The target was phosphoribosyl-ATP pyrophosphatase, an enzyme of histidine biosynthesis, and the binder was an 80-residue minibinder. Every structure and every outcome below was computed, not measured, so laboratory tests would be needed to confirm any of it.

Target sequence: MDYLQELWEVILNRVKNPREGSYTSKIAMKGKGYAARKVGEEAVEVIVAALEEGKDSLVYEAADLIYHLMVLLAISGVSWEEVVKELESRARHRGGGSAGSGG

Starting binder sequence: MKSALFRILAYHAGRRLGRAAKRGDVSPLLRRWEALLARLGGEEADAARRRFVLYRDDPDPDPRDERRAERALNVMERYF

Predicted complex (target, then binder):
């Protein structure tokens, strides 16, 4: 089990079983619109970090975006596994435009 | 850089500054932000200002809002 899957399971649990003092539970209680706004805000922070050329900042903001995206997925009833399967499906089809590709 | 990105950053900074105003004096950053807004059309600048006002009432400001607004302004000033 990779760490992103472990993180997902923690997030899903905090959404389904709210815990006092949990930031994830707080977002979930505020609802899908709030969670979606947080995703948008963190996406812009990734852009800012990349353009400032601060590598540590970019790592931080990318992780923050992934986290908030997972929260929005959990609130929306979509699992991280479904997203991963979609990306895997795209990898199998990427070779479709390449001449001579076996894949 | 694309003018659409400049507008996106202006709106983002406006939201962050609105929330940050609840936690302290943001006047130096507001002056920088207003100077940058002068590069937008009047309607776009007004839309940015409306976002600032709207987010001053946000019940859950982020302690990082001021720093994140400043970073957005730095990018706007550097790339545009």
């Amino acid at each position: 089990m990779d760490y992103l899957q472990e993180l997902w399971e923690v997030i899903l649990n905090r959404v389904k079983n709210p815990r006092e003092g949990s930031y994830t539970s707080k977002i979930a209680m505020k609802g899908k619109g709030y969670a979606a706004r947080k995703v948008g805000e963190e996406a812009v922070e990734v852009i800012v970090a990349a353009l400032e050329e601060g590598k540590d900042s970019l790592v931080y903001e990318a992780a923050d975006l992934i986290y908030h995206l997972m929260v929005l997925l959990a609130i929306s009833g979509v699992s991280w596994e479904e997203v991963v399967k979609e990306l895997e499906s795209r990898a199998r089809h990427r070779g479709g435009g390449s001449a001579g590709s076996g894949g | 850089m694309k003018s659409a990105l400049f507008r996106i950053l202006a709106y983002h900074a406006g939201r962050r500054l609105g929330r940050a105003a609840k936690r302290g004096d943001v006047s130096p950053l507001l002056r920088r932000w207003e100077a940058l807004l002068a590069r937008l059309g009047g309607e776009e600048a007004d839309a940015a200002r409306r976002r600032f006002v709207l987010y001053r009432d946000d019940p859950d400001p982020d302690p990082r809002d001021e720093r994140r607004a400043e970073r957005a302004l730095n990018v706007m000033e550097r790339y545009f």

The site lay on the target's helices. One strip was acidic, with E41, E42, E45, E52, E61 and D64. Between these ran a greasy stripe of V44, I47, V48 and L51, and at one end sat a basic patch of K30, R37 and K38. The starting binder answered with arginines on its first and fourth helices (R16, R19, R64, R68, R71), with V75 and Y79 against the greasy stripe, and with D60, in a loop, facing K26 and K30. This design was the first current lead, and each variant was compared with the lead of its moment.

For this binder, the L9->W/D60->Q/V75->K variant was predicted to hinder binding, so the starting design remained the current lead. L9 had lightly touched target V44 and V48, V75 had packed on V48 and L51, and D60 had paired with K26 and K30. The model found no dependable placement for the variant, so its new contacts could not be read. A likely reason was that lysine put a charge where a greasy side chain had been, while glutamine gave up the charge at 60.

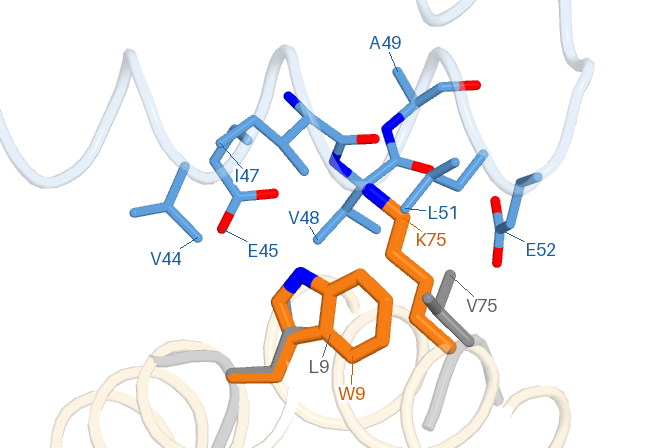
V75->K and L9->W, with the variant laid onto the earlier design's pose: old side chains gray, new ones orange, and target residues including V44, V48 and L51 blue. In every panel, a dashed line is a polar contact in that particular model; the text counts only contacts that most of the models share.

Once the K22->R/L54->E variant was considered, predicted binding stayed about level with the current lead, which was kept. Neither position touched the target before or after. Elsewhere, binder R71 lost its salt bridge with target E52 while R78 gained one, which may be why little changed overall.

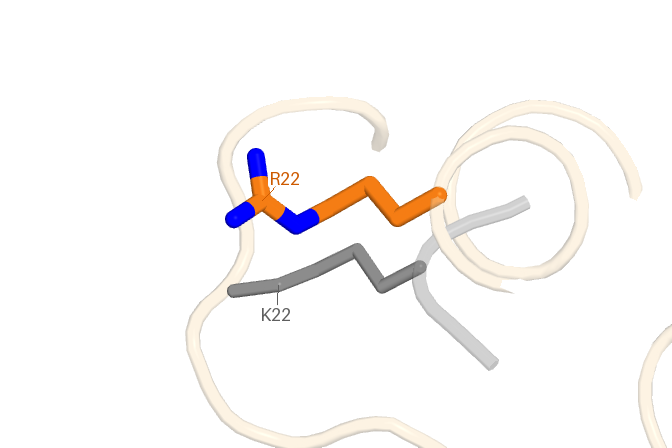
K22->R on the binder's first helix, with no target residue close enough to be drawn.

The notebook entry for D60->N/R68->K/R78->Q, set against the current lead, read: predicted worse, lead unchanged. R68, in the middle of helix 4, had bridged target E42, E45, E61 and D64, while R78 had paired with E53 and D60 with the lysines. The variant had no trustworthy pose. Two of the three mutations removed a charge that had an opposite partner, a plausible cause, though the trio could not be separated.

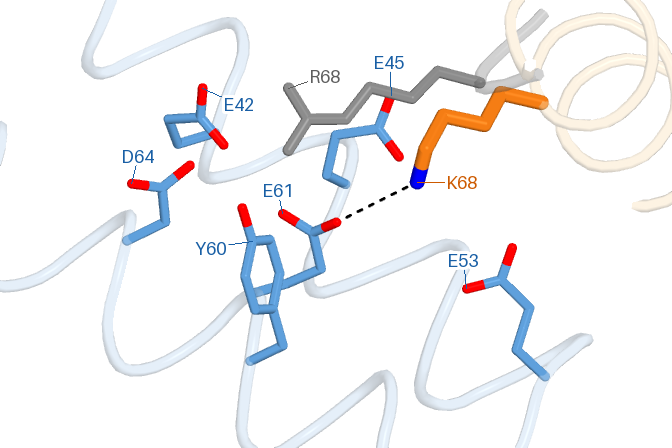
R68->K beside target residues E42, E45, E61 and D64.

Regarding the target, the Y55->W/D58->S/R71->Q variant was predicted to be a worse binder than the current lead, which stayed in place. R71 had packed on target E52 and paired with E52 and E61; Y55 had only brushed R37 and E41, and D58 had no steady contact. Again the model gave no reliable pose. Glutamine is neutral, so the loss of charge at 71 probably hurt, but the other two mutations may have contributed.

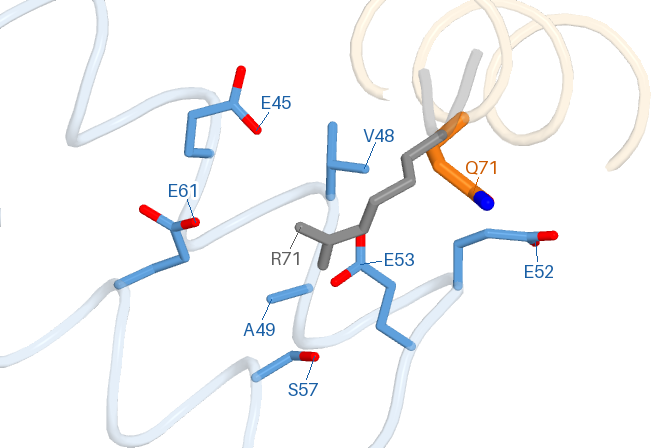
R71->Q near target residues E52 and E61.

Given R16->K/Y79->I, the variant was expected to surpass the current lead in binding the target, and it became the new lead. On helix 1, K16 kept a salt bridge but moved it from target E45 to E41. Near the end of helix 4, Y79 had packed on L51 and hydrogen-bonded to its backbone; I79 kept only the packing, while R78 picked up a backbone hydrogen bond there. A purely greasy side chain perhaps suited L51 better, but the pair was not split.

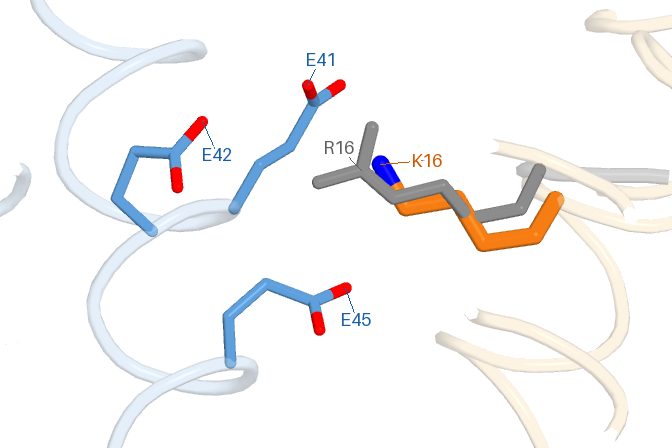
R16->K facing target residues E41, E42 and E45.

Predicted binding with L5->Y/R64->E/R68->W worsened by a large margin, and the lead was retained. R64 had hydrogen-bonded to target Y60, R68 had bridged E42, E45 and E61, and L5 had lightly touched I47 and L51. No dependable pose emerged. The likeliest reason was charge: glutamate placed a negative group beside an acidic surface, and tryptophan removed a positive one.

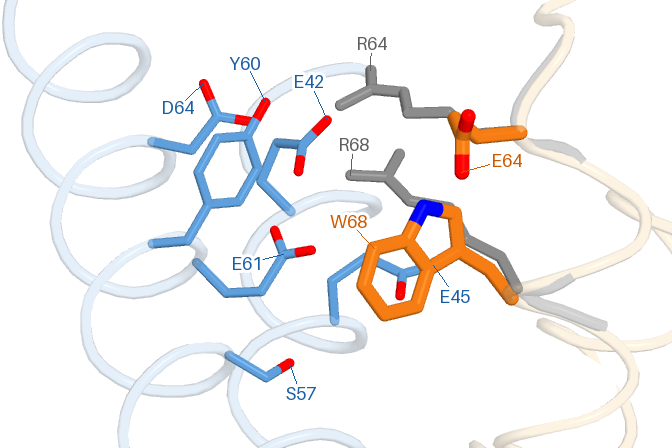
R68->W and R64->E, with the variant laid onto the earlier design's pose, near target residues E42, E45, Y60 and D64.

For this binder, G41->D/I79->Y was predicted to hinder binding, and the lead did not change. Residue 41, in a loop, touched nothing in either version. Y79 regained its hydrogen bond to the backbone of target L51 and still packed there. Other contacts came and went, including a lost salt bridge between binder D58 and target R37, but the contact list did not clearly account for the drop.

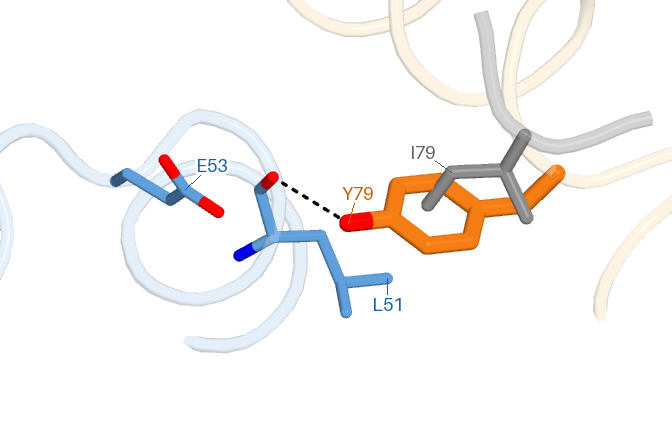
I79->Y against target residues L51 and E53.

Once the K16->R/R19->L/R71->E variant was considered, predicted binding decreased greatly relative to the current lead, which was kept. K16 and R19 had both paired with target E41, and R71 with E52. The new pose was unreliable. Leucine removed one positive charge and glutamate reversed another on an acidic face, so repulsion was a reasonable suspect.

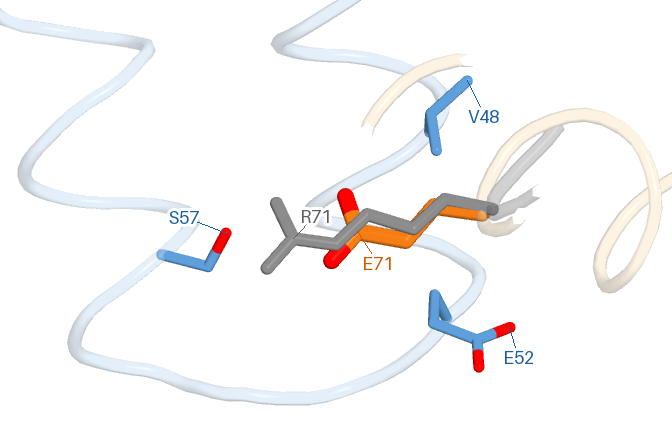
R71->E near target residues V48, E52 and S57.

The entry for D60->T/R71->G/I79->L against the current lead read: predicted worse, lead retained. T60 only grazed target K30 and Y34, where D60 had held a salt bridge with K30. G71 grazed V48 and E52, where R71 had packed on and paired with E52. L79 still packed on L51. Losing two charge pairs probably outweighed the packing that survived.

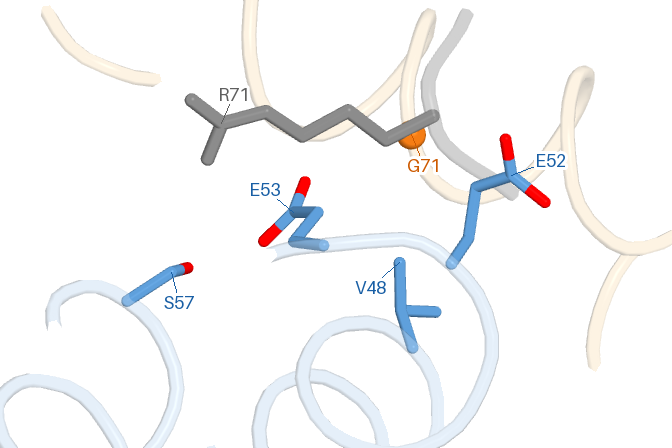
R71->G near target residues V48, E52 and E53.

Regarding the target, the R51->A/P61->D/R78->N variant was predicted to be a better binder than the current lead, and it took over as lead. Residues 51 and 61 touched nothing before or after, and N78 lost the hydrogen bond that R78 had made to the backbone of L51. Binder R15 took up a salt bridge with target E41 as R19 let go of it, and Y55 gained a hydrogen bond to R37. These trades did not plainly explain the gain, and none of the three mutations could be credited alone.

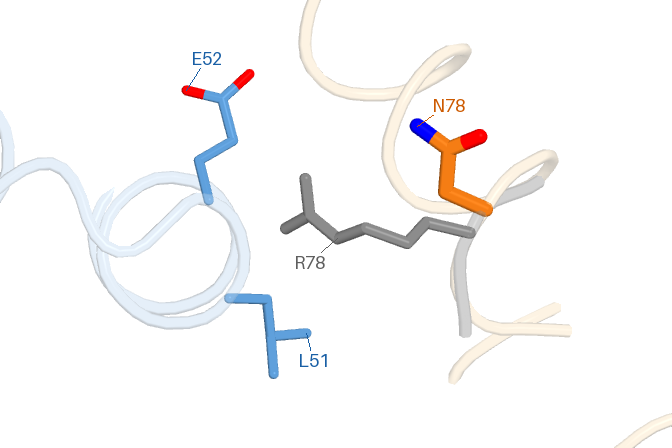
R78->N near target residues L51 and E52.

Given L5->V/L9->M/R15->A, the variant was expected to fall short of the current lead, which stood. V5 still lightly touched target I47 and L51, and M9 packed more fully than L9 had, on V44, I47 and V48. A15, however, lost the salt bridge with E41, and R64 lost its pairing with D64. Weaker charge pairing may have cost more than the extra packing returned.

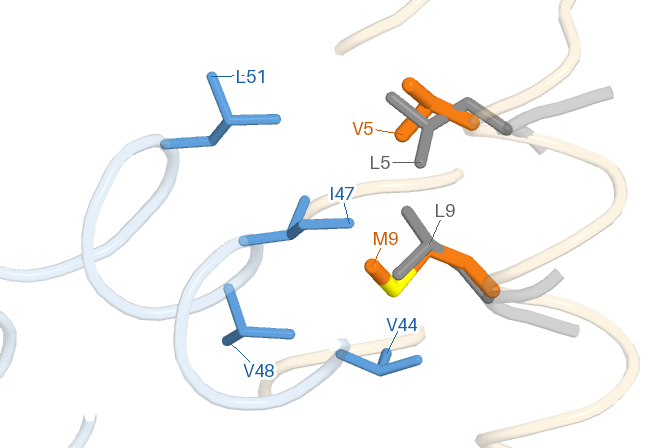
L9->M and L5->V along target residues V44, I47, V48 and L51.

Predicted binding with I8->M/D60->R worsened by a large margin, so the lead was kept. In this lead, D60 paired with target K30 and R37 and also packed on and hydrogen-bonded to Y34, while I8 merely grazed V44. The variant had no dependable pose. Arginine would have set a positive charge against a basic patch, so repulsion was the natural inference.

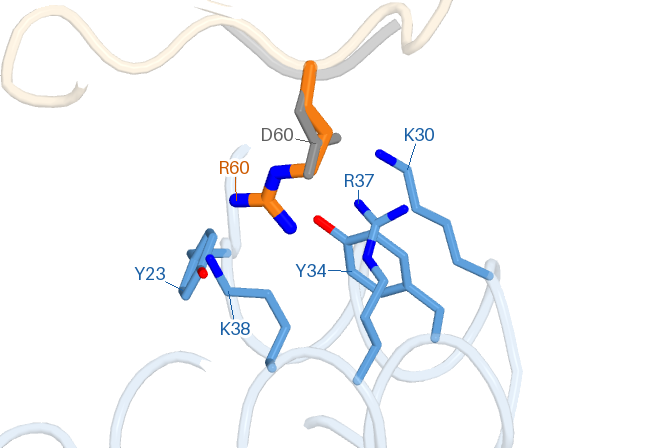
D60->R, with the variant laid onto the earlier design's pose, beside target residues K30, Y34, R37 and K38.

For this binder, K22->R/N74->R was predicted to help binding, and the variant became the new lead. Residue 22 again touched nothing. On helix 4, N74 had only grazed target E52, whereas R74 formed a salt bridge with it, and R64 gained one with E42. K22->R had also been part of an earlier level result, so the evidence leaned towards N74->R, in keeping with a positive charge meeting an acidic residue.

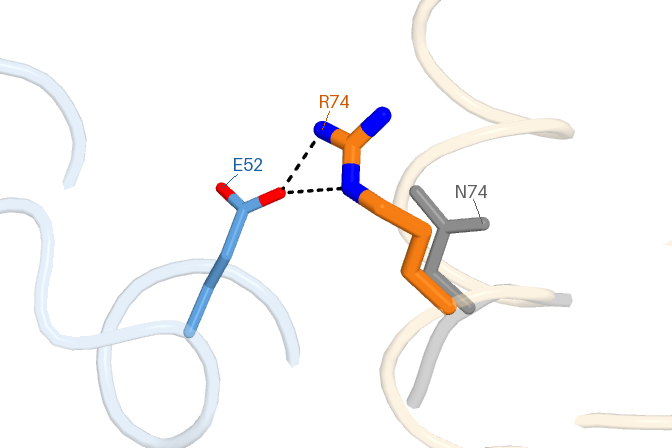
N74->R reaching target residue E52.

Once the I8->L/A35->R variant was considered, predicted binding stayed about level with the current lead, which was retained. L8 packed on target V44, where I8 had only grazed it, but H12 lost its packing on E41. R35 touched nothing. The gain and the loss may have offset each other.

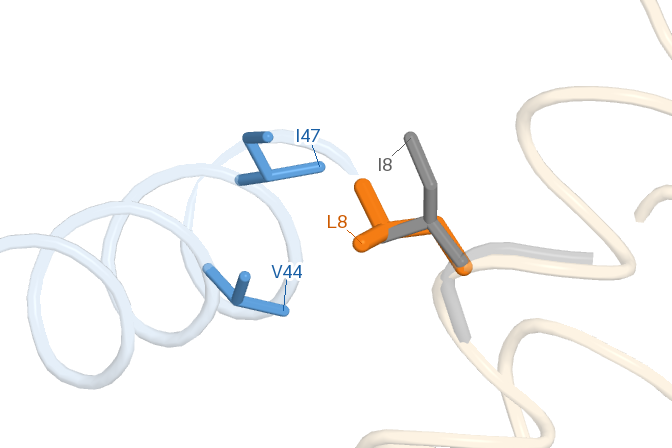
I8->L beside target residues V44 and I47.

The entry for I8->V/R64->N against the current lead read: predicted far worse, lead unchanged. V8 grazed V44 just as I8 had. N64 lost the salt bridges R64 had made with target E42 and D64, and R68 lost its own with D64. The missing positive charge at 64 was the likelier cause.

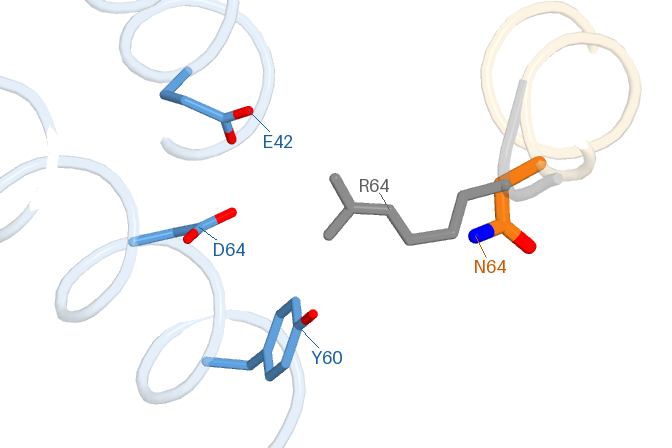
R64->N near target residues E42, Y60 and D64.

Regarding the target, the M1->P/I8->L/Y11->N variant was predicted to be a better binder than the current lead, and it replaced it. Residues 1 and 11 made no target contact in either version. L8 packed on V44, and both L5 and I79 now packed on L51, though V75 let go of V48. Fuller greasy packing may have helped, but I8->L had given only a level result alongside A35->R, so it could not take the credit alone.

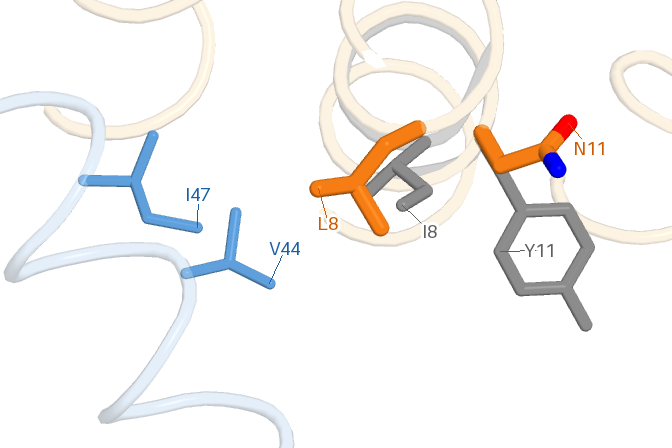
I8->L and Y11->N, with target residues V44 and I47.

Given P28->E/I79->Y, the variant was expected to fall far short of the current lead, which was kept. Residue 28 touched nothing. Y79 hydrogen-bonded to the backbone of L51 and packed on L51 and E52, so its local contacts looked richer, not poorer. R64 lost its salt bridge with E42, but that alone hardly explained so large a fall.

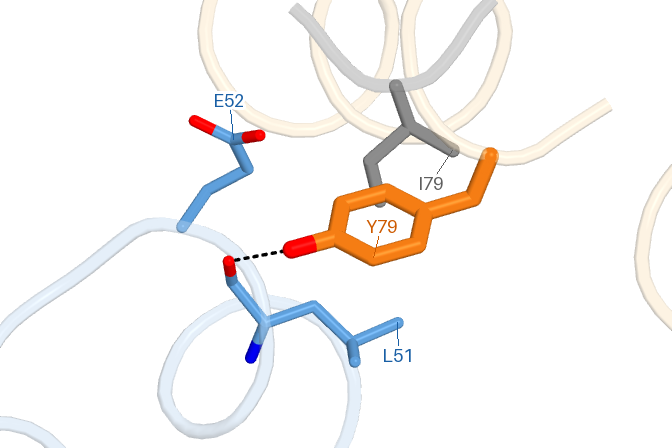
I79->Y against target residues L51 and E52.

Predicted binding with G41->D/E66->R held about level, and the lead was kept. Neither residue touched the target before or after, which fitted the flat result. It also made G41->D a less likely culprit in its earlier pairing with I79->Y, although the lead had changed since then.

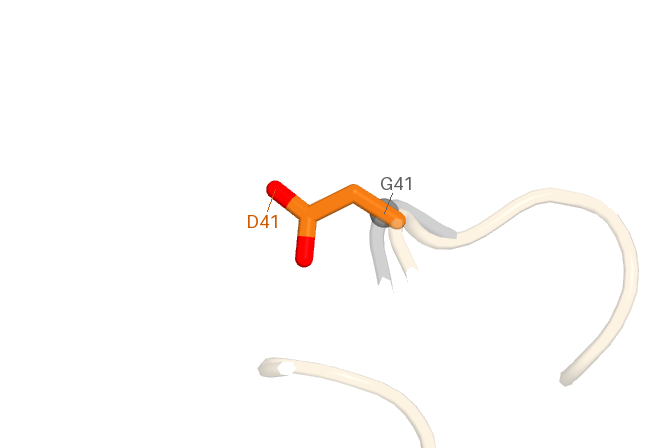
G41->D in a binder loop, with no target residue close enough to be drawn.

For this binder, K2->P/R15->K/L54->A was predicted to be close to binding-neutral, and the lead was again retained. None of the three positions had a steady contact in either version. R64 lost its salt bridge with target E42 and V75 its packing on E52, yet the prediction barely moved.

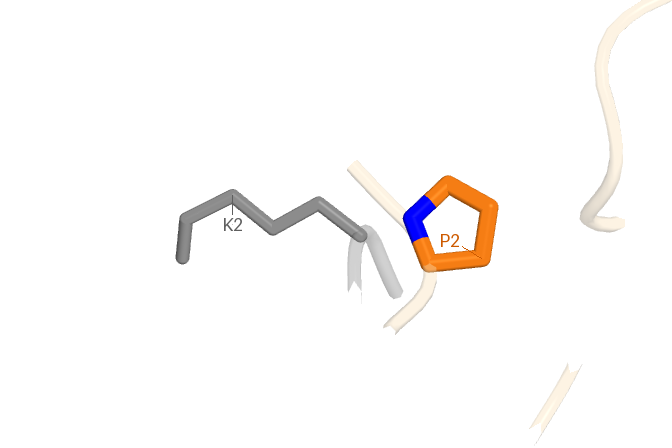
K2->P near the start of the binder, with no target residue close enough to be drawn.

The overall best was therefore the M1->P/I8->L/Y11->N variant, with the mutations carried forward before it. It was predicted to bind far better than the starting design, through an interface modelled with confidence.

Final binder sequence: PKSALFRLLANHAGRKLGRAARRGDVSPLLRRWEALLARLGGEEADAARRAFVLYRDDPDDDPRDERRAERALRVMENIF

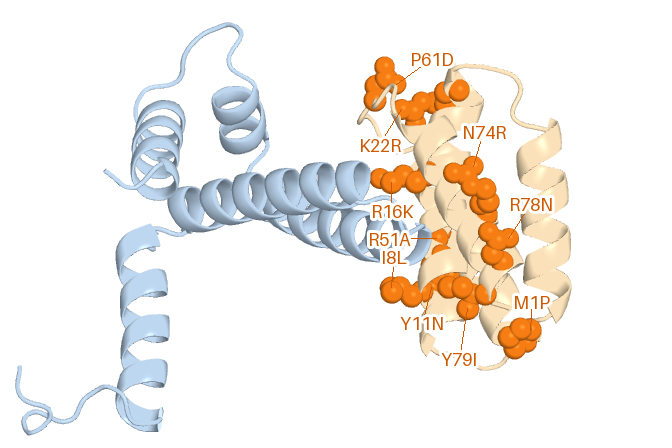
The whole final complex, with the target pale blue, the binder pale orange, and the side chains that differ from the start shown as orange spheres.

What did this target want? Above all, the predictions favored positive charge along binder helix 4. R64, R68, R71 and R74 met target E42, E45, E52, E61 and D64, and every variant that replaced R64, R68 or R71 was predicted to lose, though always in company with other mutations. On helix 1, K16 met E41, and H12 contacted E45.

At the basic patch the need was reversed. D60 met K30 and R37, with D58 and Y55 also reaching R37. Glutamine, asparagine, threonine and arginine at 60 all appeared in losing variants, so the predictions favored keeping the aspartate.

Along V44 and L51, the predictions favored greasy side chains: L5, L8, V75 and I79. At 79, isoleucine was preferred; both returns to tyrosine lost despite an added hydrogen bond, and leucine fell in a losing group. The things to avoid were negative charge facing the acidic strip, positive charge facing the basic patch, and a charged residue in the greasy stripe.